Interviewer: The target is a plasmid stabilization protein from Cytophagales: MRVIYTDQSIDSLEEALEFVVEKQKLSPEQASSLKSSLLDRADSLVINPLKGQQEEYLKDLKEGHRRIIEGHFKIIYKIENEAVYITDFFNSRQSPAKMKG

The starting binder is a nanobody: EVQLLESGGGEVQPGGSLRLSCAASGFTFSSNFLSWYRQAPGKQREWVSTILRSGGTEYAESVKGRFTISRDNAKNTLYLQMSSLRAEDTAVYYCATHDFRALVAYEKEPKVYWGQGTLVTVKP

This is the structural model for those sequences.
């Protein structure tokens, strides 16, 4: 099983890390640790791709989006063509309308 | 050469406890995911638990609350503390490491390395 990070997910991760530094006042070291933890948890989906729950906010897309949780983040993904596609790193402290599939 | 050597298996009464160990060498222990799997006679190997590089843990529903995975990076050793053991826990237990050698920058497929296994038998 492969894990594939979409360009959208990478952009979303970078934006989220900027937000926690600027608005939530995390140090660069704390932000780096958060980044490592999020990527670590997302990578782990190759081991058990079905462990995430269906993401209700994205249900209308009908693409089978699932999520797992790391701290205050949802890691949004879907399983397609024998691969896990990471589509978003969503900070739960933001509006669900910003969540991307 | 990646080497994984399980120990600590044996016979135990129902409700009993065992601690499995997996001594590891030939790779950067702290940089890898580490897992326990098990295979009962006549069944497919099944995932039991994983500990992530950051220390996060995950468990199969069948063992959640009874088993605890941990690692000691200074000793390059993975552990599985098993308690409240049941007959259905009887299996050969394997440790595994997941090596995430990148294929491309944003595409990852881990190579998995296996130990030889240690037998756990829960007596009737």
């Amino acid at each position: 099983m492969r894990v594939i990070y979409t360009d959208q997910s990478i952009d979303s991760l970078e934006e989220a890390l900027e937000f926690v530094v600027e608005k939530q006042k995390l140090s660069p070291e704390q932000a780096s640790s958060l980044k490592s933890s999020l990527l670590d948890r997302a990578d782990s989906l190759v081991i058990n791709p079905l462990k995430g729950q269906q993401e209700e906010y994205l249900k209308d897309l009908k693409e089978g989006h699932r999520r797992i949780i790391e701290g205050h983040f949802k890691i949004i993904y879907k399983i397609e063509n024998e691969a896990v596609y990471i589509t978003d790193f969503f900070n739960s402290r933001q509006s669900p309308a910003k969540m991307k599939g | 050469e990646v080497q994984l050597l399980e120990s600590g298996g044996g016979e135990v009464q129902p409700g009993g406890s065992l601690r499995l160990s997996c001594a590891a060498s030939g790779f950067t222990f702290s940089s890898n995911f580490l897992s326990w799997y098990r295979q009962a006679p006549g069944k497919q190997r099944e995932w039991v638990s994983t500990i992530l590089r950051s220390g996060g843990t995950e468990y199969a529903e069948s063992v959640k609350g009874r088993f605890t995975i941990s690692r000691d990076n200074a000793k390059n050793t993975l552990y599985l503390q098993m308690s409240s053991l049941r007959a259905e826990d009887t299996a050969v237990y394997y440790c595994a490491t997941h090596d995430f050698r990148a294929l491309v920058a944003y595409e990852k497929e881990p190579k998995v390395y296996w130990g030889q296994g240690t037998l756990v038998t829960v007596k009737p």

How does it sit?

Designer: Every structure and outcome here is computed, not measured, with binding judged by how a prediction rates each variant's interface. Numbering is sequential along each chain, not an antibody scheme.

The nanobody's F33, in CDR1, lies on a target helix at D40, D43, S44 and I47. In CDR2, R53 forms salt bridges with target D40 and D43, and E58 with target R41 and K51. CDR3 pairs with a target strand through backbone hydrogen bonds to V3 and Y5.

Interviewer: What happens with F to N at position 33 and E to Q at position 58?

Designer: Predicted binding is greatly reduced, and the mutant has no reliable placement. It gives up both a ring against the helix and the charge that pairs with target R41 and K51, so either loss could be responsible.

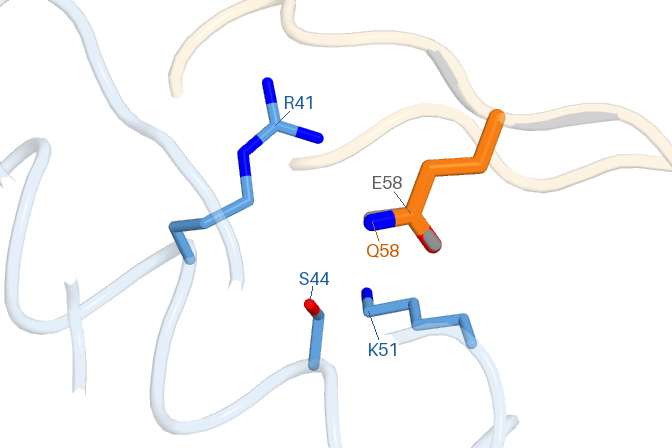
E to Q at position 58, overlaid on the parent pose, with the old side chain gray, the new orange, and target R41, S44 and K51 blue. Throughout, dashed lines are the polar contacts of just the one model drawn; the text follows the consensus of the predictions, so the two can differ.

Interviewer: And F to N at position 33 with G to L at position 56?

Designer: The modelled interaction gets much weaker, with no trustworthy pose. Binder G56 has no stable contact to lose, which casts suspicion on removing F33, though leucine could cause its own trouble.

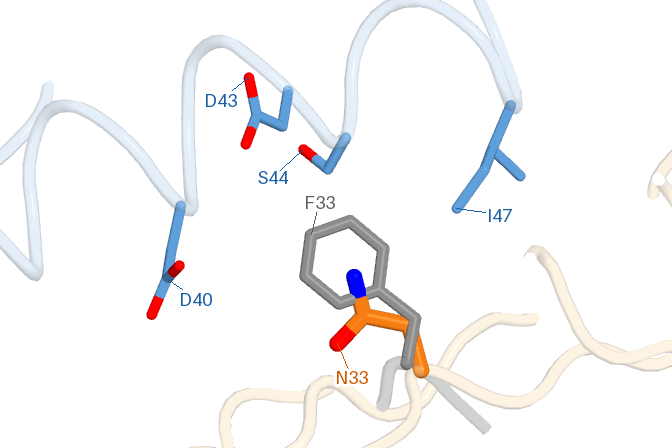
F to N at position 33, with target D40, D43, S44 and I47.

Interviewer: What about Y to N at position 106?

Designer: Predicted binding is improved, and this becomes the parent sequence. Like tyrosine, asparagine bonds backbone to backbone with target Y5 and touches Y5 and I10. Binder K108 gains contact with target V3, but the contacts at 106 itself don't explain the improvement.

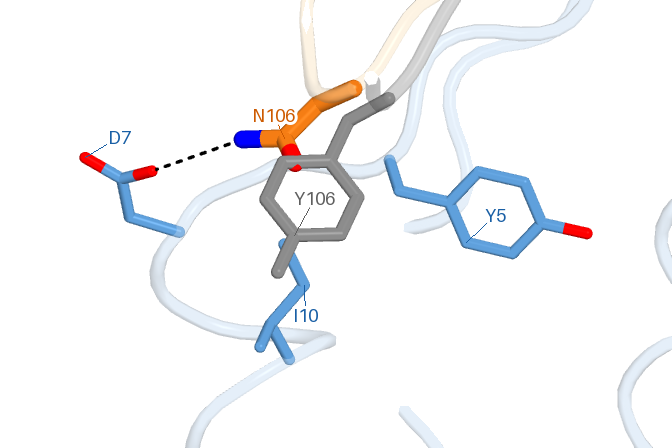
Y to N at position 106, with target Y5, D7 and I10.

Interviewer: S to L at position 54, together with P to L at position 110?

Designer: The predicted effect is positive, and both carry forward. L54 gives up serine's side-chain hydrogen bond to target D40 but rests against both S36 and D40. L110 still touches target V46 and adds a backbone hydrogen bond with M1, plausibly because leucine has the amide hydrogen that proline lacks. This mutant can't apportion the credit.

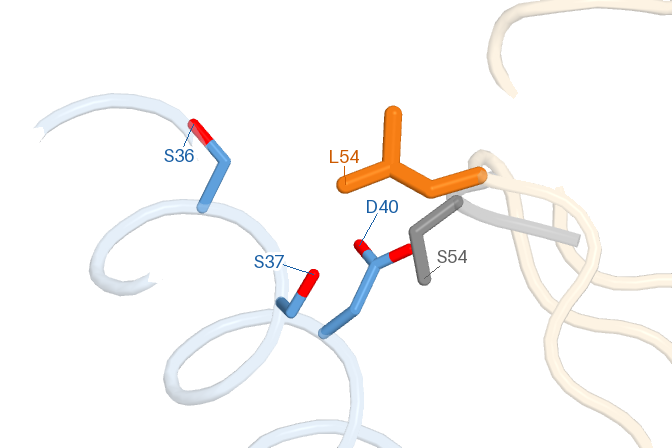
S to L at position 54, with target S36, S37 and D40.

Interviewer: How about E to R at position 58 and L to Q at position 103?

Designer: The pair is predicted to impair binding severely, and no dependable pose emerges. Arginine would put positive charge beside target R41 and K51, so repulsion is plausible, but replacing L103, which touches target R2, may also matter.

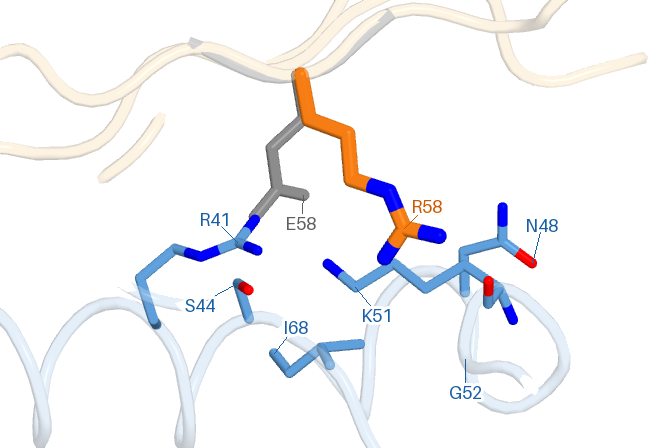
E to R at position 58, overlaid on the parent pose, with target R41, S44, N48, K51, G52 and I68.

Interviewer: What does F to L at position 100 do?

Designer: The modelled interaction gets stronger, so L100 joins the parent sequence. It touches the same target residues, V3, D43 and V46, perhaps fitting more easily between strand and helix. Binder R53 and E58 also settle against target D43 and K51, respectively.

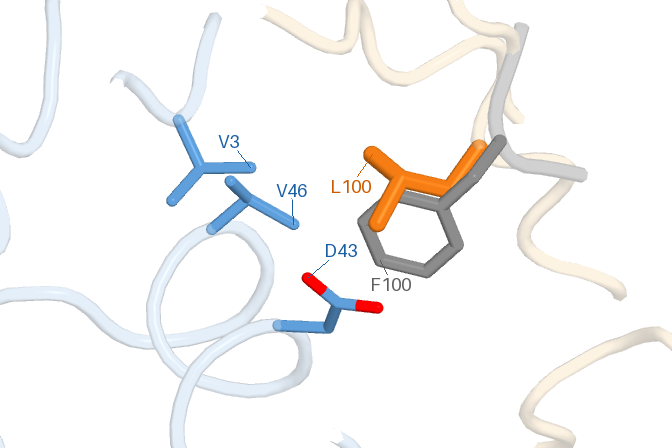
F to L at position 100, with target V3, D43 and V46.

Interviewer: F to N at position 33 with E to Y at position 107?

Designer: This mutant is far inferior by the score and cannot be placed with confidence. It removes the ring on the helix and the acid that pairs with target R2, and their effects can't be separated.

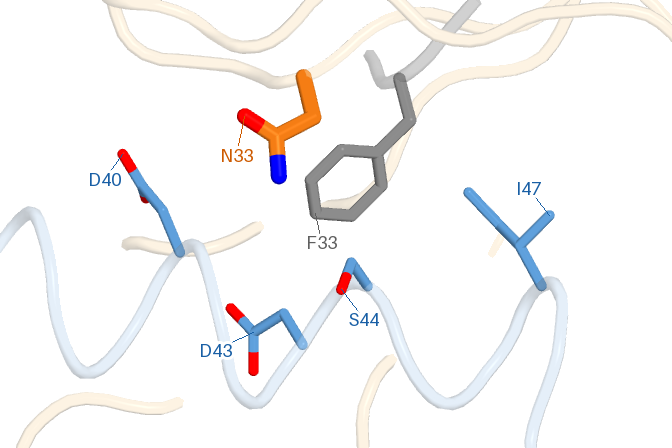
F to N at position 33, with target D40, D43, S44 and I47.

Interviewer: And N to R at position 106?

Designer: Predicted binding is essentially unchanged, so N106 stays. Arginine keeps the backbone bond with target Y5, reaches I10 and forms a salt bridge with D7. That bridge may barely repay the cost of pulling charges away from water.

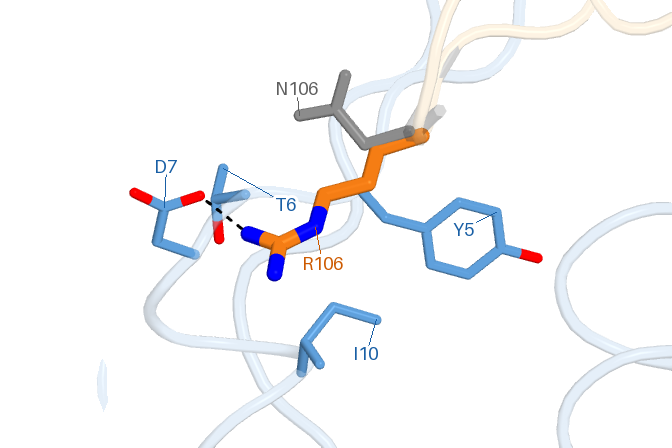
N to R at position 106, with target Y5, T6, D7 and I10.

Interviewer: What about H to I at position 98?

Designer: The predicted effect is strongly negative. Both side chains touch target I47, while binder L100 loses contact with target V3. Branched isoleucine may shift the loop, but the contacts hardly explain so large a drop.

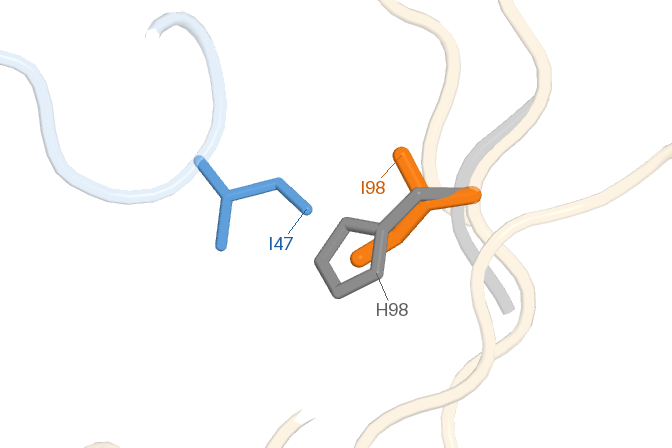
H to I at position 98, with target I47.

Interviewer: F to Q at position 33, plus L to V at position 100?

Designer: Predicted binding falls sharply. Q33 hydrogen-bonds to target D40 but leaves D43 and I47, while the shorter V100 only grazes target D43. CDR2 loses some packing too. The new polar bonds apparently can't make up for the combined losses.

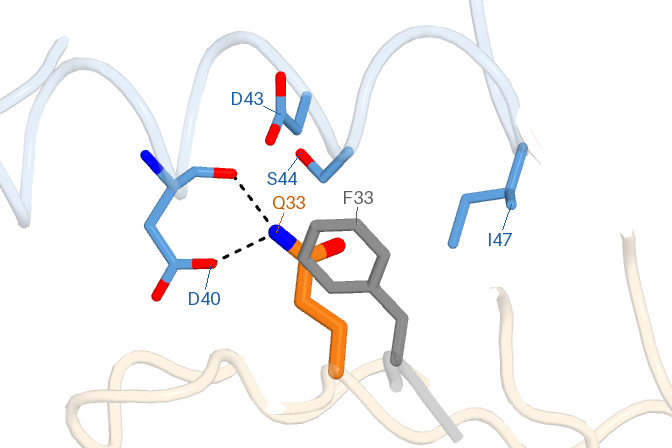
F to Q at position 33, with target D40, D43, S44 and I47.

Interviewer: How do L to F at position 103 and L to G at position 110 fare?

Designer: The modelled interaction gets far weaker. F103 finds no lasting contact, and G110 only brushes target M1 and V46, without the backbone bond. Binder L100 and K108 both lose packing against target V3. Flexible glycine may loosen the strand pairing, though its effect isn't isolated.

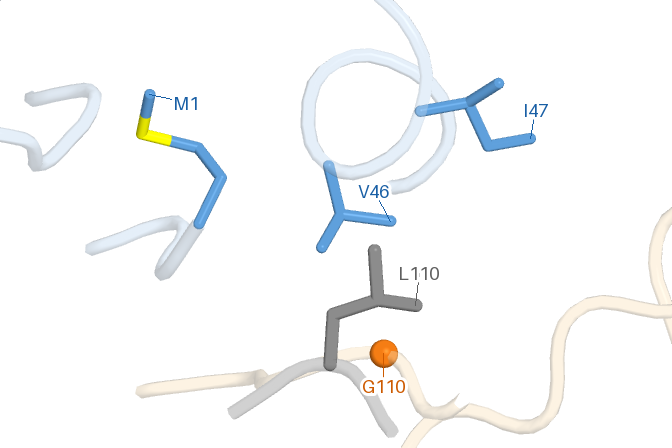
L to G at position 110, with target M1, V46 and I47.

Interviewer: What of the reversal, N to Y at position 106?

Designer: It is about level by the score, and the parent sequence stands. Tyrosine keeps the backbone pairing with target Y5, trading a further hydrogen bond there for contact with I10. Asparagine's earlier advantage seems to depend on the surrounding sequence.

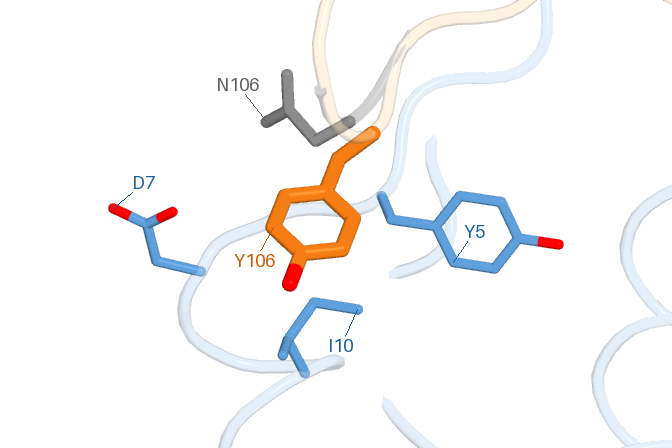
N to Y at position 106, with target Y5, D7 and I10.

Interviewer: And R to Y at position 53?

Designer: That substitution is predicted to impair binding greatly. Tyrosine touches target D40, but the salt bridges to D40 and D43 vanish, and binder L100 comes away from target V3 and V46. This acidic patch appears to need a positive partner.

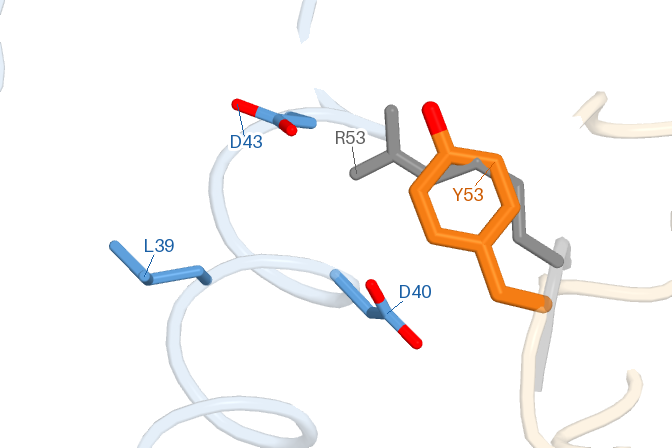
R to Y at position 53, with target L39, D40 and D43.

Interviewer: Suppose R to Y at position 53 comes with E to Y at position 109?

Designer: Predicted binding is again much reduced. Y109 lies against target R2 as glutamate does, and Y53 retains the backbone hydrogen bond to target D40. The missing salt bridges remain the likeliest cause.

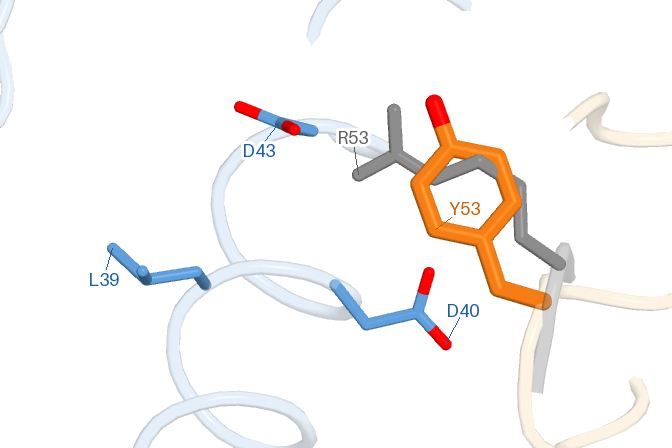
R to Y at position 53, with target L39, D40 and D43.

Interviewer: N to Y at position 106, along with L to P at position 110?

Designer: The modelled interaction gets weaker. Proline still touches target V46 but loses the backbone bond with M1, and CDR3 loses packing on target V3 and D43. Since Y106 alone makes little difference here, proline is probably responsible.

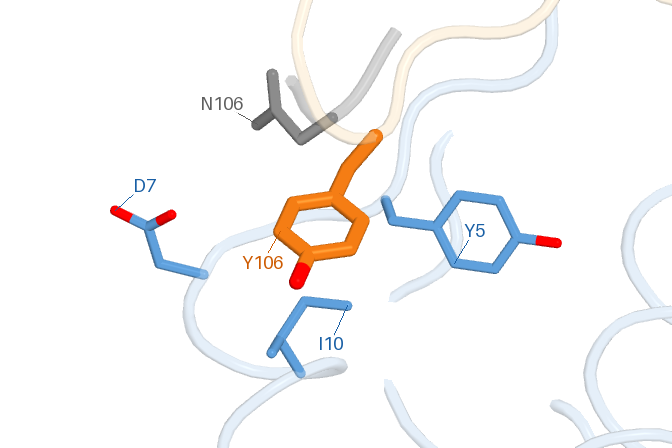
N to Y at position 106, with target Y5, D7 and I10.

Interviewer: What does L to A at position 54 do?

Designer: The predicted effect is negative. Alanine preserves the backbone hydrogen bond to target D40 but no longer rests against S36 and D40, suggesting that leucine's bulk contributes.

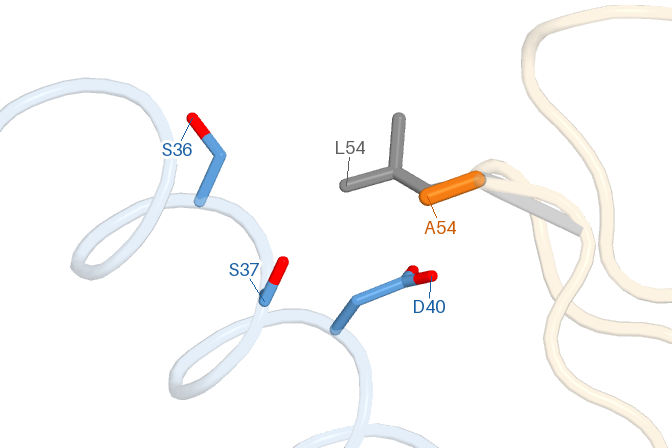
L to A at position 54, with target S36, S37 and D40.

Interviewer: And F to R at position 33?

Designer: Predicted binding drops steeply, leaving no credible pose. This substitution isolates position 33, where a flexible, charged side chain presumably can't replace a flat hydrophobic ring against target S44 and I47.

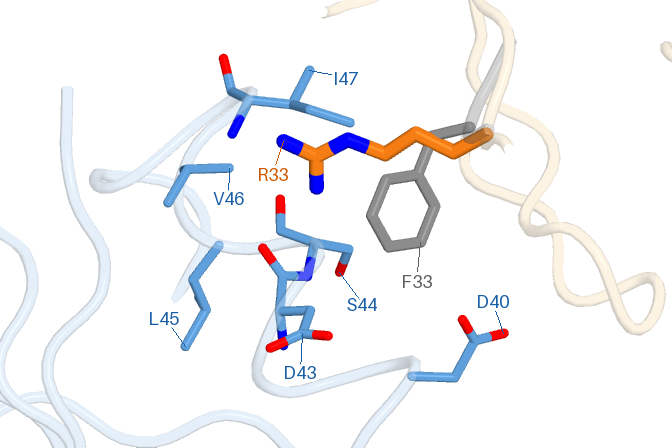
F to R at position 33, overlaid on the parent pose, with target D40, D43, S44, L45, V46 and I47.

Interviewer: How about L to Y at position 100 with E to Q at position 107?

Designer: By the score, it is far inferior. Y100 hydrogen-bonds to the backbone of target D43 but loses V3 and V46, while Q107 replaces the salt bridge to target R2 with a hydrogen bond. Either could contribute.

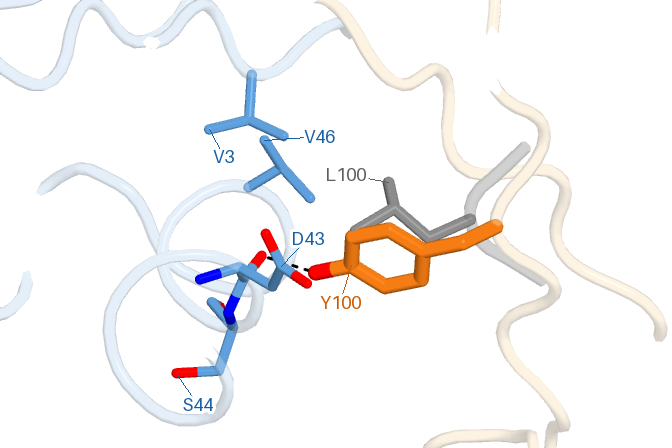
L to Y at position 100, with target V3, D43, S44 and V46.

Interviewer: Which design comes out best overall?

Designer: The one carrying L54, L100, N106 and L110, with a confidently modelled interface and predicted binding greatly improved over the start: EVQLLESGGGEVQPGGSLRLSCAASGFTFSSNFLSWYRQAPGKQREWVSTILRLGGTEYAESVKGRFTISRDNAKNTLYLQMSSLRAEDTAVYYCATHDLRALVANEKELKVYWGQGTLVTVKP

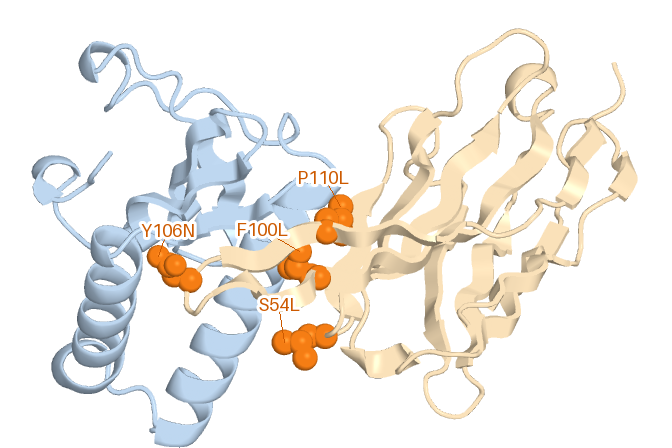
The final complex, with the target pale blue, the binder pale orange, and side chains that differ from the start as orange spheres.

Interviewer: So what does this target want from a binder?

Designer: Along the helix, the predictions favor binder F33 and H98 against target I47, a positive R53 for target D40 and D43, a negative E58 for target R41 and K51, and leucine's bulk at 54. Along the strand, they favor backbone pairing through binder positions 106, 108 and 110, leucines at 100 and 110 against target V46, and an acid at 107 facing target R2. Position 106 tolerates N, R or Y, and the evidence for 58 and 107 comes only from paired substitutions. The predictions argue against polar replacements at 33, isoleucine at 98, proline or probably glycine at 110, and giving up the matched charges.